# Designing an antibody against a cofactor biosynthesis protein

A phenylalanine sits on a helix of our target, flanked by loops and strands, and the starting antibody Fv gathers several side chains around it. The target is a dinitrogenase iron-molybdenum cofactor biosynthesis domain-containing protein from Eubacteriales. Every structure and every effect on binding described here is computed, with nothing measured.

Target sequence: MKIAIPYADGLVFQHFNEASLFKIYTVDDFDILSSGLVTISQGTPAQTAESLREQGVNVVICGNIGVASLLNLQDAKIQVMGGAYGEADAQVESFLNGQLHFETKESRREQKDGESNGNVSACGSTQCF

Starting antibody: VH: QVQLQHSGGGLEQPGGSLRISCAASGFTIESLMDSWVRQAPGKGLQWVSTIHIILQKTHYADSVRGRFTVSRDTSKNMVYLQMNSLRVEDTALYYCVKRPYDLEFWGQGTLVTVSS VL: DIQMTQSPATLSVSPGETVTLSCRASQSIRHLVAWYRHKAGQAPMILVSGASDRESGAPARFSGSGYGTEFTLTITSLQSEDFAVYYCLQENSKPPTFGQGTKVEVK

This is the structural model for those sequences.
């Protein structure tokens, strides 16, 4: 299984629609076997989703993602886990333990109060609670 | 609002089998990982088994590996623990634990008693 | 399996006090530690994950820290519901393993 994270300087790059650098993790069982950086040419949401599918990506862990990108990833049979933040490697470990970090402690309150629509990054799934 | 409903506990003899289950009700969520945690009388917590929904992989505590099987019915958001070759030391309160995205929910537990 | 050793075994304190609970791993588990409060007759409640990330629904008086093999949970201004047993859990290696627990009781 392969997991892709939009990546900058060790961190989850928050704007999926603007991402060109991804860290791709190969996972077997509950272990990270390897990881590497891959540059995806900027293009339409459909082109990005196809490039990730061609890399063999099964899961995307990301911060903010637009509806067009989300739908194209889903059409490519790529599962999307939005609303992640902080260190990319830590997010993969949390995913393996079934616990993804939603936001920094400081931002959780603001997101809960100010965000109420279908922004996937707000709740970390394809649907908010 | 979020409730995990246990079923299937009870009394069994050593060497017997029992299946316990847990279902989520009152919400629709994508679970990443379902687990079983137990507490024997007078003892601490023990992580028994896990099924990771996305990885489709399981792991077990050494004390139950080969005897217990965790499984899931995704359409019903149910998790099961099949317990075979039961031993007296398997006597415990068994909690189900569901981890949707960045949340964690626990059931109230079901008692399994193994005695001759 | 990774062994998690908690100290003290029991702590007798008064409401309103600040306490620090300790957890030591038998080998490095990086930051992959969670803390739980377990009140009699209730399911355990997660308080902290990733050593220092306070979980949704956990009161602000709980904070965690640590990396490698040494971890702490600090509870400021103890409330009546905080008199319970506390467990640390490592999630670095499979299977996850709990410490033996620290009982916090009223003096």
């Amino acid at each position: 299984m392969k997991i892709a994270i939009p990546y900058a300087d060790g961190l989850v790059f928050q704007h999926f629609n603007e991402a060109s650098l991804f860290k791709i993790y190969t996972v077997d069982d509950f272990d990270i076997l390897s990881s590497g950086l891959v540059t995806i040419s900027q293009g339409t949401p459909a082109q990005t989703a196809e490039s990730l599918r061609e890399q063999g990506v099964n899961v995307v862990i990301c911060g903010n993602i637009g509806v067009a990108s989300l739908l194209n990833l889903q059409d490519a049979k790529i599962q999307v886990m939005g609303g992640a933040y902080g260190e990319a490697d830590a997010q993969v470990e949390s995913f393996l333990n079934g616990q993804l970090h939603f936001e920094t402690k400081e931002s959780r309150r603001e997101q809960k109060d100010g965000e109420s629509n279908g922004n996937v990054s707000a709740c970390g799934s394809t649907q908010c609670f | 609002q979020v409730q995990l409903q246990h079923s299937g506990g009870g009394l069994e003899q050593p060497g017997g089998s029992l299946r316990i289950s847990c279902a989520a009700s009152g919400f629709t969520i994508e679970s990443l990982m379902d687990s079983w945690v137990r507490q024997a009388p007078g003892k601490g917590l023990q992580w028994v088994s896990t099924i990771h929904i996305i990885l489709q992989k399981t792991h077990y505590a050494d004390s139950v590996r080969g005897r217990f099987t965790v499984s899931r019915d995704t359409s019903k958001n149910m998790v099961y623990l099949q317990m075979n070759s039961l031993r007296v030391e398997d006597t415990a309160l068994y909690y189900c634990v569901k981890r949707p995205y960045d949340l964690e929910f626990w059931g109230q537990g079901t008692l399994v008693t193994v005695s001759s | 399996d990774i062994q998690m050793t908690q100290s003290p075994a029991t702590l007798s304190v008064s409401p309103g006090e600040t306490v620090t609970l300790s957890c030591r791993a038998s080998q490095s588990i990086r930051h992959l530690v969670a803390w739980y409060r377990h009140k009699a007759g209730q399911a355990p409640m997660i308080l902290v994950s990733g050593a220092s990330d306070r979980e949704s629904g956990a009161p602000a008086r709980f904070s965690g820290s640590g990396y490698g093999t040494e971890f702490t949970l600090t509870i400021t201004s103890l409330q009546s519901e905080d008199f319970a047993v506390y467990y640390c859990l490592q999630e670095n290696s499979k299977p996850p393993t709990f410490g033996q627990g620290t009982k916090v009781e009223v003096k």

Numbering runs sequentially along each chain. Antibody residues carry VH or VL, and all others, including that phenylalanine, F95, belong to the target. Each trial changes the incumbent, the best design so far.

1. What do VH H52Q, VH H59K and VL S56N do together? Prediction: the antibody is much less likely to bind, by the model, which cannot place it reliably. In the incumbent, VH H52 lies against F30, F95 and L96 and hydrogen-bonds to the F95 backbone. VH H59 also meets F30, while VL S56 only grazes R108. Flexible polar side chains may cover this hydrophobic patch less well than histidine rings.

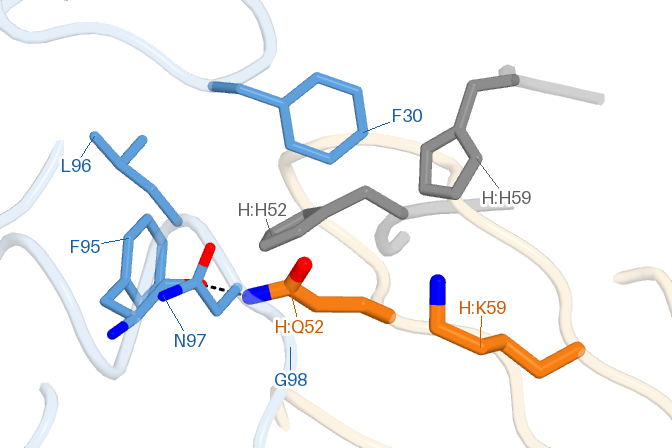
VH H52Q and H59K near target F30, F95 and L96, with old side chains gray, new ones orange and target residues blue. In every panel, a dashed line is a polar contact in that particular model; the discussion ignores those that don't recur across predictions.

2. How about VL L32K with VL K94F? Prediction: a large drop in affinity is expected, and no dependable structure emerges. VL L32 rests against E93, and VL K94 against F30. A lysine near glutamate and a ring near phenylalanine both sound plausible, so the old contacts offer little explanation.

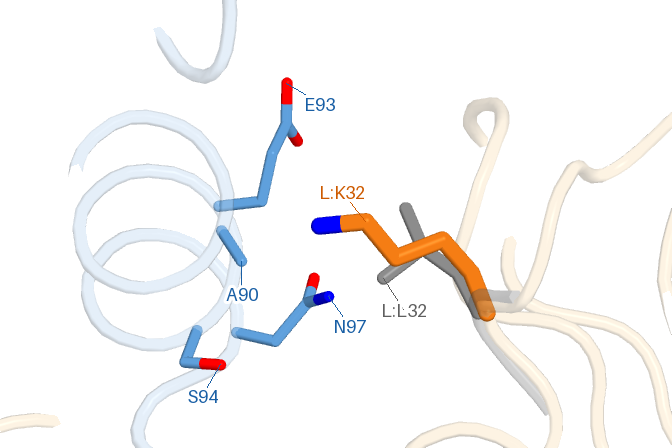
VL L32K near target E93 and N97, overlaid on the incumbent's pose.

3. What follows from VH T28S and VH D102W? Prediction: the pair is expected to reduce affinity sharply, leaving the binding mode uncertain. VH T28 has no lasting target contact, whereas VH D102 touches F102. Tryptophan could stack there in principle, but may be too bulky.

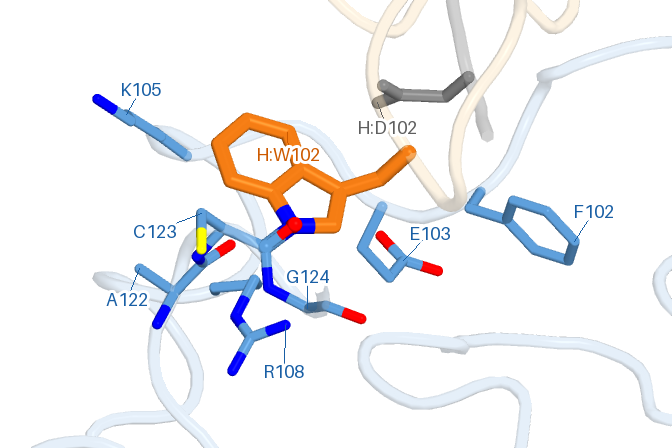
VH D102W near target F102, E103 and K105.

4. What happens with VH L32I and VH L55Q? Prediction: binding becomes far less likely, by the model, with no trustworthy pose. VH L32 covers M81, F95 and G98, and VH L55 nestles among M1, F30, F95 and L96. An amide probably suits that oily cluster poorly, though isoleucine's different branching could also matter.

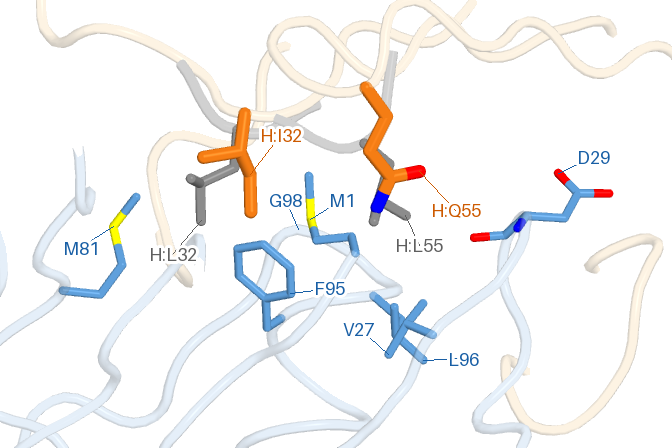
VH L55Q and L32I near target M1, M81, F95 and L96, overlaid on the incumbent's pose.

5. And VH I54Y with VH L55N? Prediction: computed affinity decreases steeply, and the complex has no settled arrangement. VH I54 contacts M1, Q79 and F95, where tyrosine may crowd the site. Asparagine at VH 55 again puts a polar group among hydrophobic neighbours.

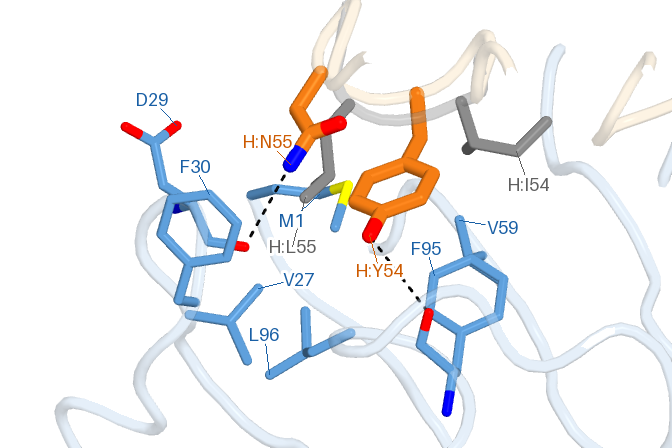
VH I54Y and L55N near target M1, F30, F95 and L96.

6. What is the effect of VL D53N and VL E55R? Prediction: modelled affinity increases, and this becomes the incumbent. The pose shifts, and VL 53 gives up its hydrogen bond and other contact with H101. VL 55 goes from brushing R108 to brushing Q99. These contacts do not explain the gain, although removing two negative charges may influence how the antibody settles.

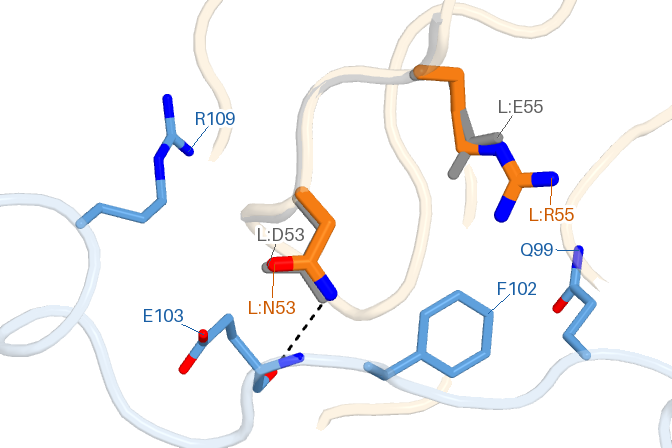
VL D53N and E55R near target Q99, F102 and R109, with the earlier antibody overlaid on the new pose.

7. Where do VH I54V and VL K94R lead? Prediction: they are expected to reduce affinity, so neither is kept. In a shifted pose, the shorter valine retains Q79 and F95 but loses M81. VL R94 stays against F30 and trades lysine's hydrogen bond to N97 for one to the F30 backbone, plus a salt bridge with D31. The new polar contacts apparently do not cover the losses.

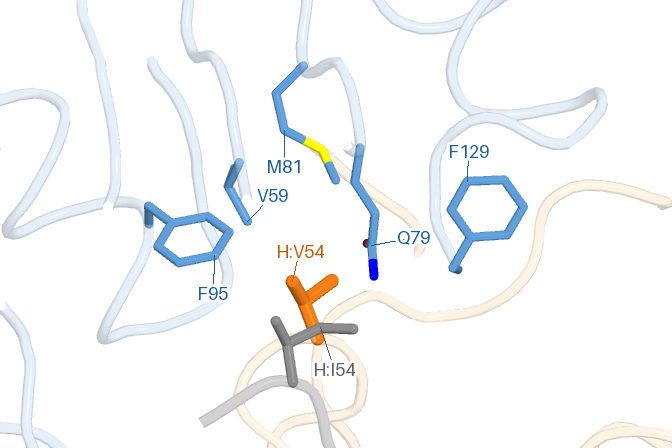
VH I54V near target Q79, M81 and F95.

8. Suppose VH I54V comes with VH D102S and VL P96W? Prediction: computed affinity is essentially unchanged, and the incumbent stays. The pose moves and valine again loses M81. VH 102 exchanges contact with H101 for a backbone hydrogen bond to L100, which VH Y101 also gains. VL W96 reaches N97, where proline had no steady contact, and VH T50 meets F30. However, VL E91 loses its contact with N97 and VL K94 its hydrogen bond there, so gains and losses may cancel.

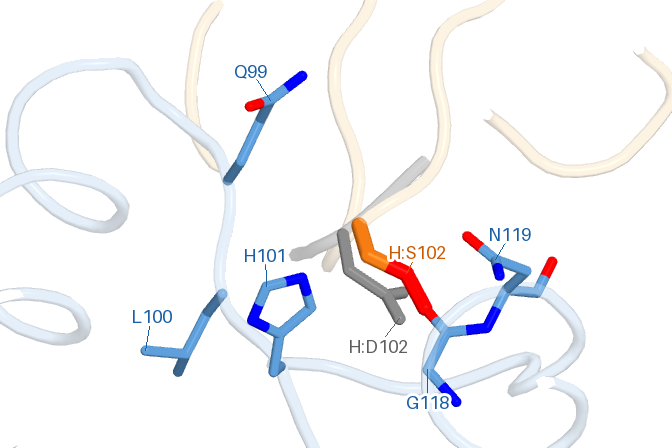
VH D102S near target Q99, L100 and H101, with the incumbent overlaid on the new pose.

9. What comes of VH L55Q, VH R99P and VH Y101L? Prediction: the model finds binding much less likely and offers no reliable pose. VH R99 lies along Q99 and hydrogen-bonds to the N97 backbone, which proline cannot do. VH Y101 only skims the surface around L100. VH L55 also loses its hydrophobic side chain, so there are several possible causes.

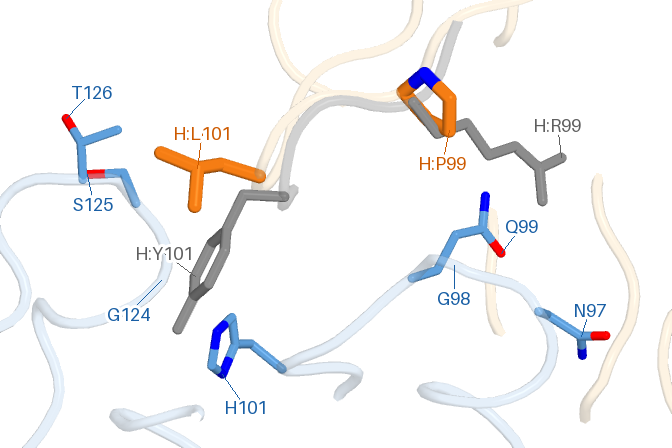
VH Y101L and R99P near target N97, G98 and Q99, overlaid on the incumbent's pose.

10. What if VL K94R is paired with VL P96W? Prediction: the pair is expected to enhance affinity, and both changes enter the incumbent. VL R94 keeps F30 but drops the hydrogen bond to N97, and tryptophan's broad ring now lies against N97. As the pose shifts, VH L32 gains Q99 and VH Y101 bonds to L100 backbone to backbone, while VH H59 leaves F30 and VL E91 loosens from N97. Read with trials 7 and 8, this suggests that tryptophan helps and valine at VH 54 costs something, though neither is tested alone.

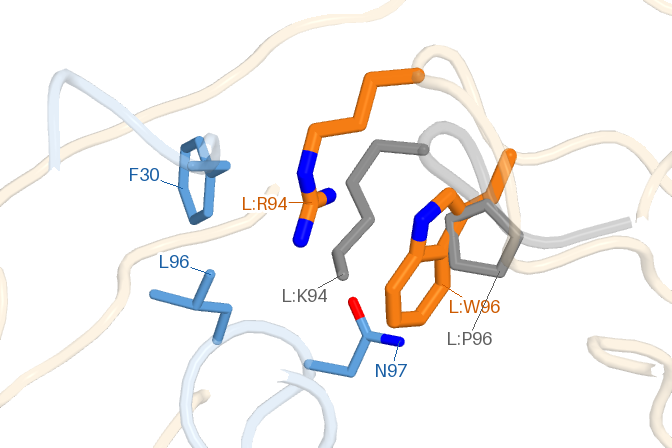
VL K94R and P96W near target F30, L96 and N97.

11. How do VH I54V and VL R94Y fare? Prediction: modelled affinity decreases greatly, with no credible placement of the antibody. Valine offers less surface to Q79 and F95, and tyrosine replaces the arginine against F30. Together with trial 2, this hints that VL 94 suits a flexible, positive side chain better than a ring, perhaps because acidic D29 and D31 flank F30.

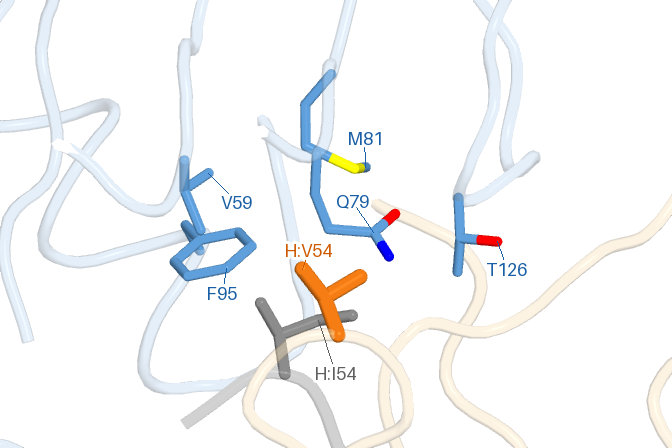
VH I54V near target Q79, M81 and F95.

12. What about VL R55Q, VL E91D and VL N92H? Prediction: they are expected to reduce affinity substantially. VL 55 loses its light touch on Q99, VL 91 moves from the edge of N97 onto Q99, and VL H92 newly grazes N97. In the altered pose, VH L32 swaps Q99 for F95, VH R99 leaves G98, and VH Y101 loses its backbone bond to L100. The cost may lie in this weaker hold on the target's loop.

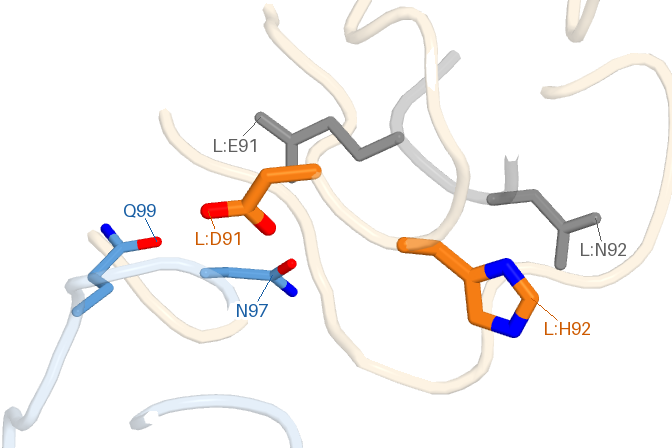
VL E91D and N92H near target N97 and Q99.

13. What do VH I29S, VH P100I and VH L103D bring? Prediction: the antibody is more likely to bind, by the model, and all three changes are carried forward. None of these positions holds a steady target contact before or after. Elsewhere, VH L32 gains F95, while VH D102 loses a backbone hydrogen bond to L100. The benefit is presumably indirect, perhaps through the shape of CDR-H1 and CDR-H3.

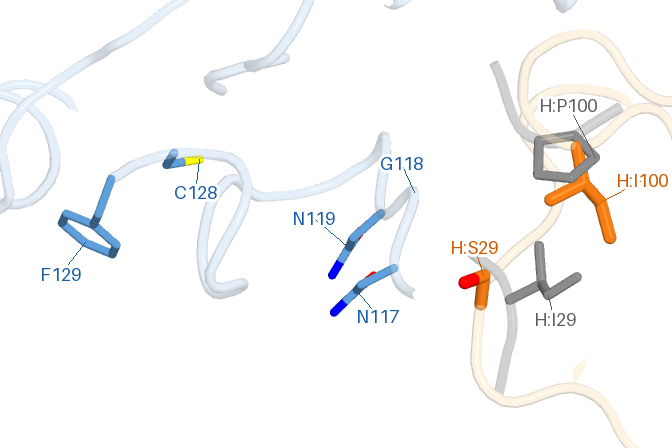
VH I29S and P100I with target N117, G118, N119, C128 and F129.

14. How does the antibody respond to VH H52S, VH I54L and VH K57D? Prediction: computed affinity decreases drastically, and the pose becomes unreliable. Serine lacks histidine's reach over F30, F95 and L96, and leucine alters the shape facing Q79, M81 and F95. VH K57 lies against D29 and F30, where an aspartate could be repelled by D29.

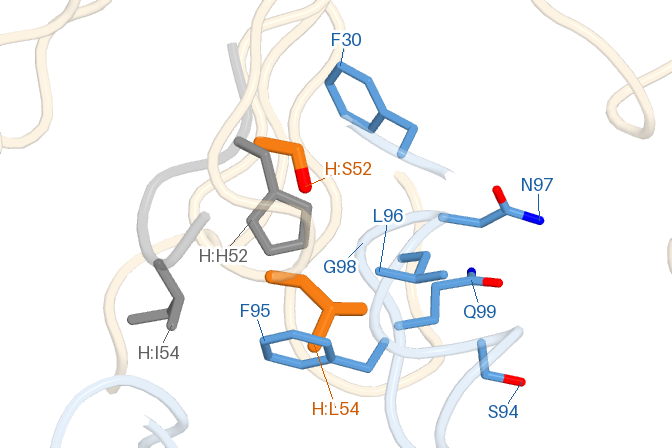
VH I54L and H52S near target F30, F95 and L96, overlaid on the incumbent's pose.

15. What results from VL I29V, VL R30K and VL E91D? Prediction: binding is less likely, by the model, and the incumbent stands. VL 29 stays clear of the target, but the VL R30 salt bridge to E93 dwindles to a faint touch with lysine. VL D91 gains a backbone hydrogen bond with N97, VH Y101 adds contact with L100, and VH D102 regains its bond there. VH L32 trades F95 for M81. The lost salt bridge is a plausible cause, though it is not isolated.

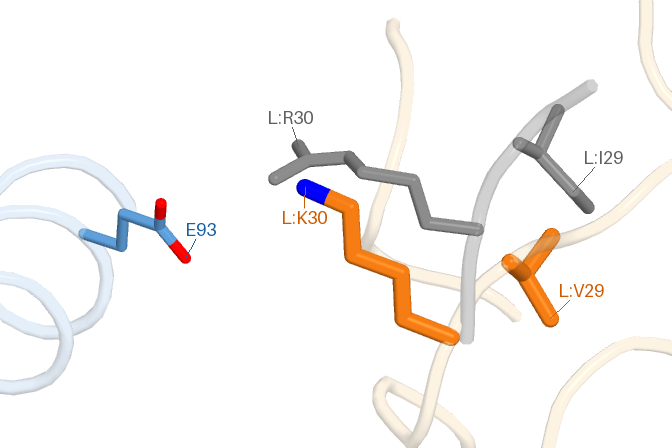
VL R30K and I29V with target E93.

The best design overall comes from trial 13 and combines VH I29S, P100I and L103D with VL D53N, E55R, K94R and P96W. Its predicted affinity is far higher than the starting antibody's, and the model is confident about its interface.

Final antibody: VH: QVQLQHSGGGLEQPGGSLRISCAASGFTSESLMDSWVRQAPGKGLQWVSTIHIILQKTHYADSVRGRFTVSRDTSKNMVYLQMNSLRVEDTALYYCVKRIYDDEFWGQGTLVTVSS VL: DIQMTQSPATLSVSPGETVTLSCRASQSIRHLVAWYRHKAGQAPMILVSGASNRRSGAPARFSGSGYGTEFTLTITSLQSEDFAVYYCLQENSRPWTFGQGTKVEVK

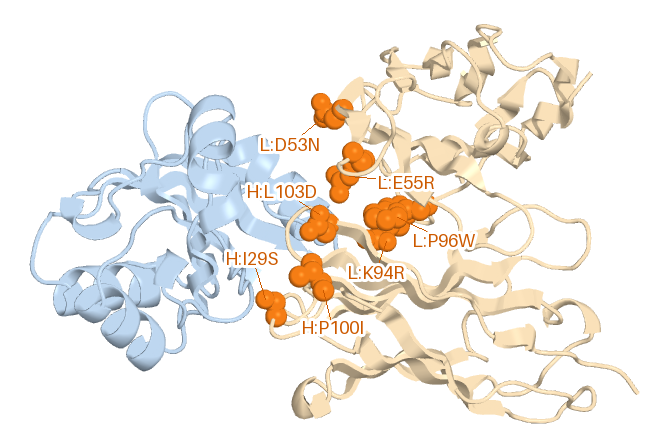
The whole final complex, with the target pale blue, the antibody pale orange and side chains that differ from the start as orange spheres.

So what does this target want? The predictions favor hydrophobic cover for F95, F30, L96 and M81, supplied by VH L32, I54 and L55, with VH H52 adding a ring and a hydrogen bond to the F95 backbone. Along the stretch from N97 to F102, they favor VH M33 and VL W96 against N97, VH R99 bonding to its backbone, and VH Y101 pairing with the L100 backbone and touching F102. At the acidic edges they favor long, positive side chains: VH K57 by D29, VL R30 at E93, and VL R94 over F30.

The modelled results argue against polar residues at VH 55, replacing VH H52 or I54, rings at VL 94, tryptophan at VH 102 and aspartate at VL 91. Because every change comes in a group, these preferences are inferences about each position.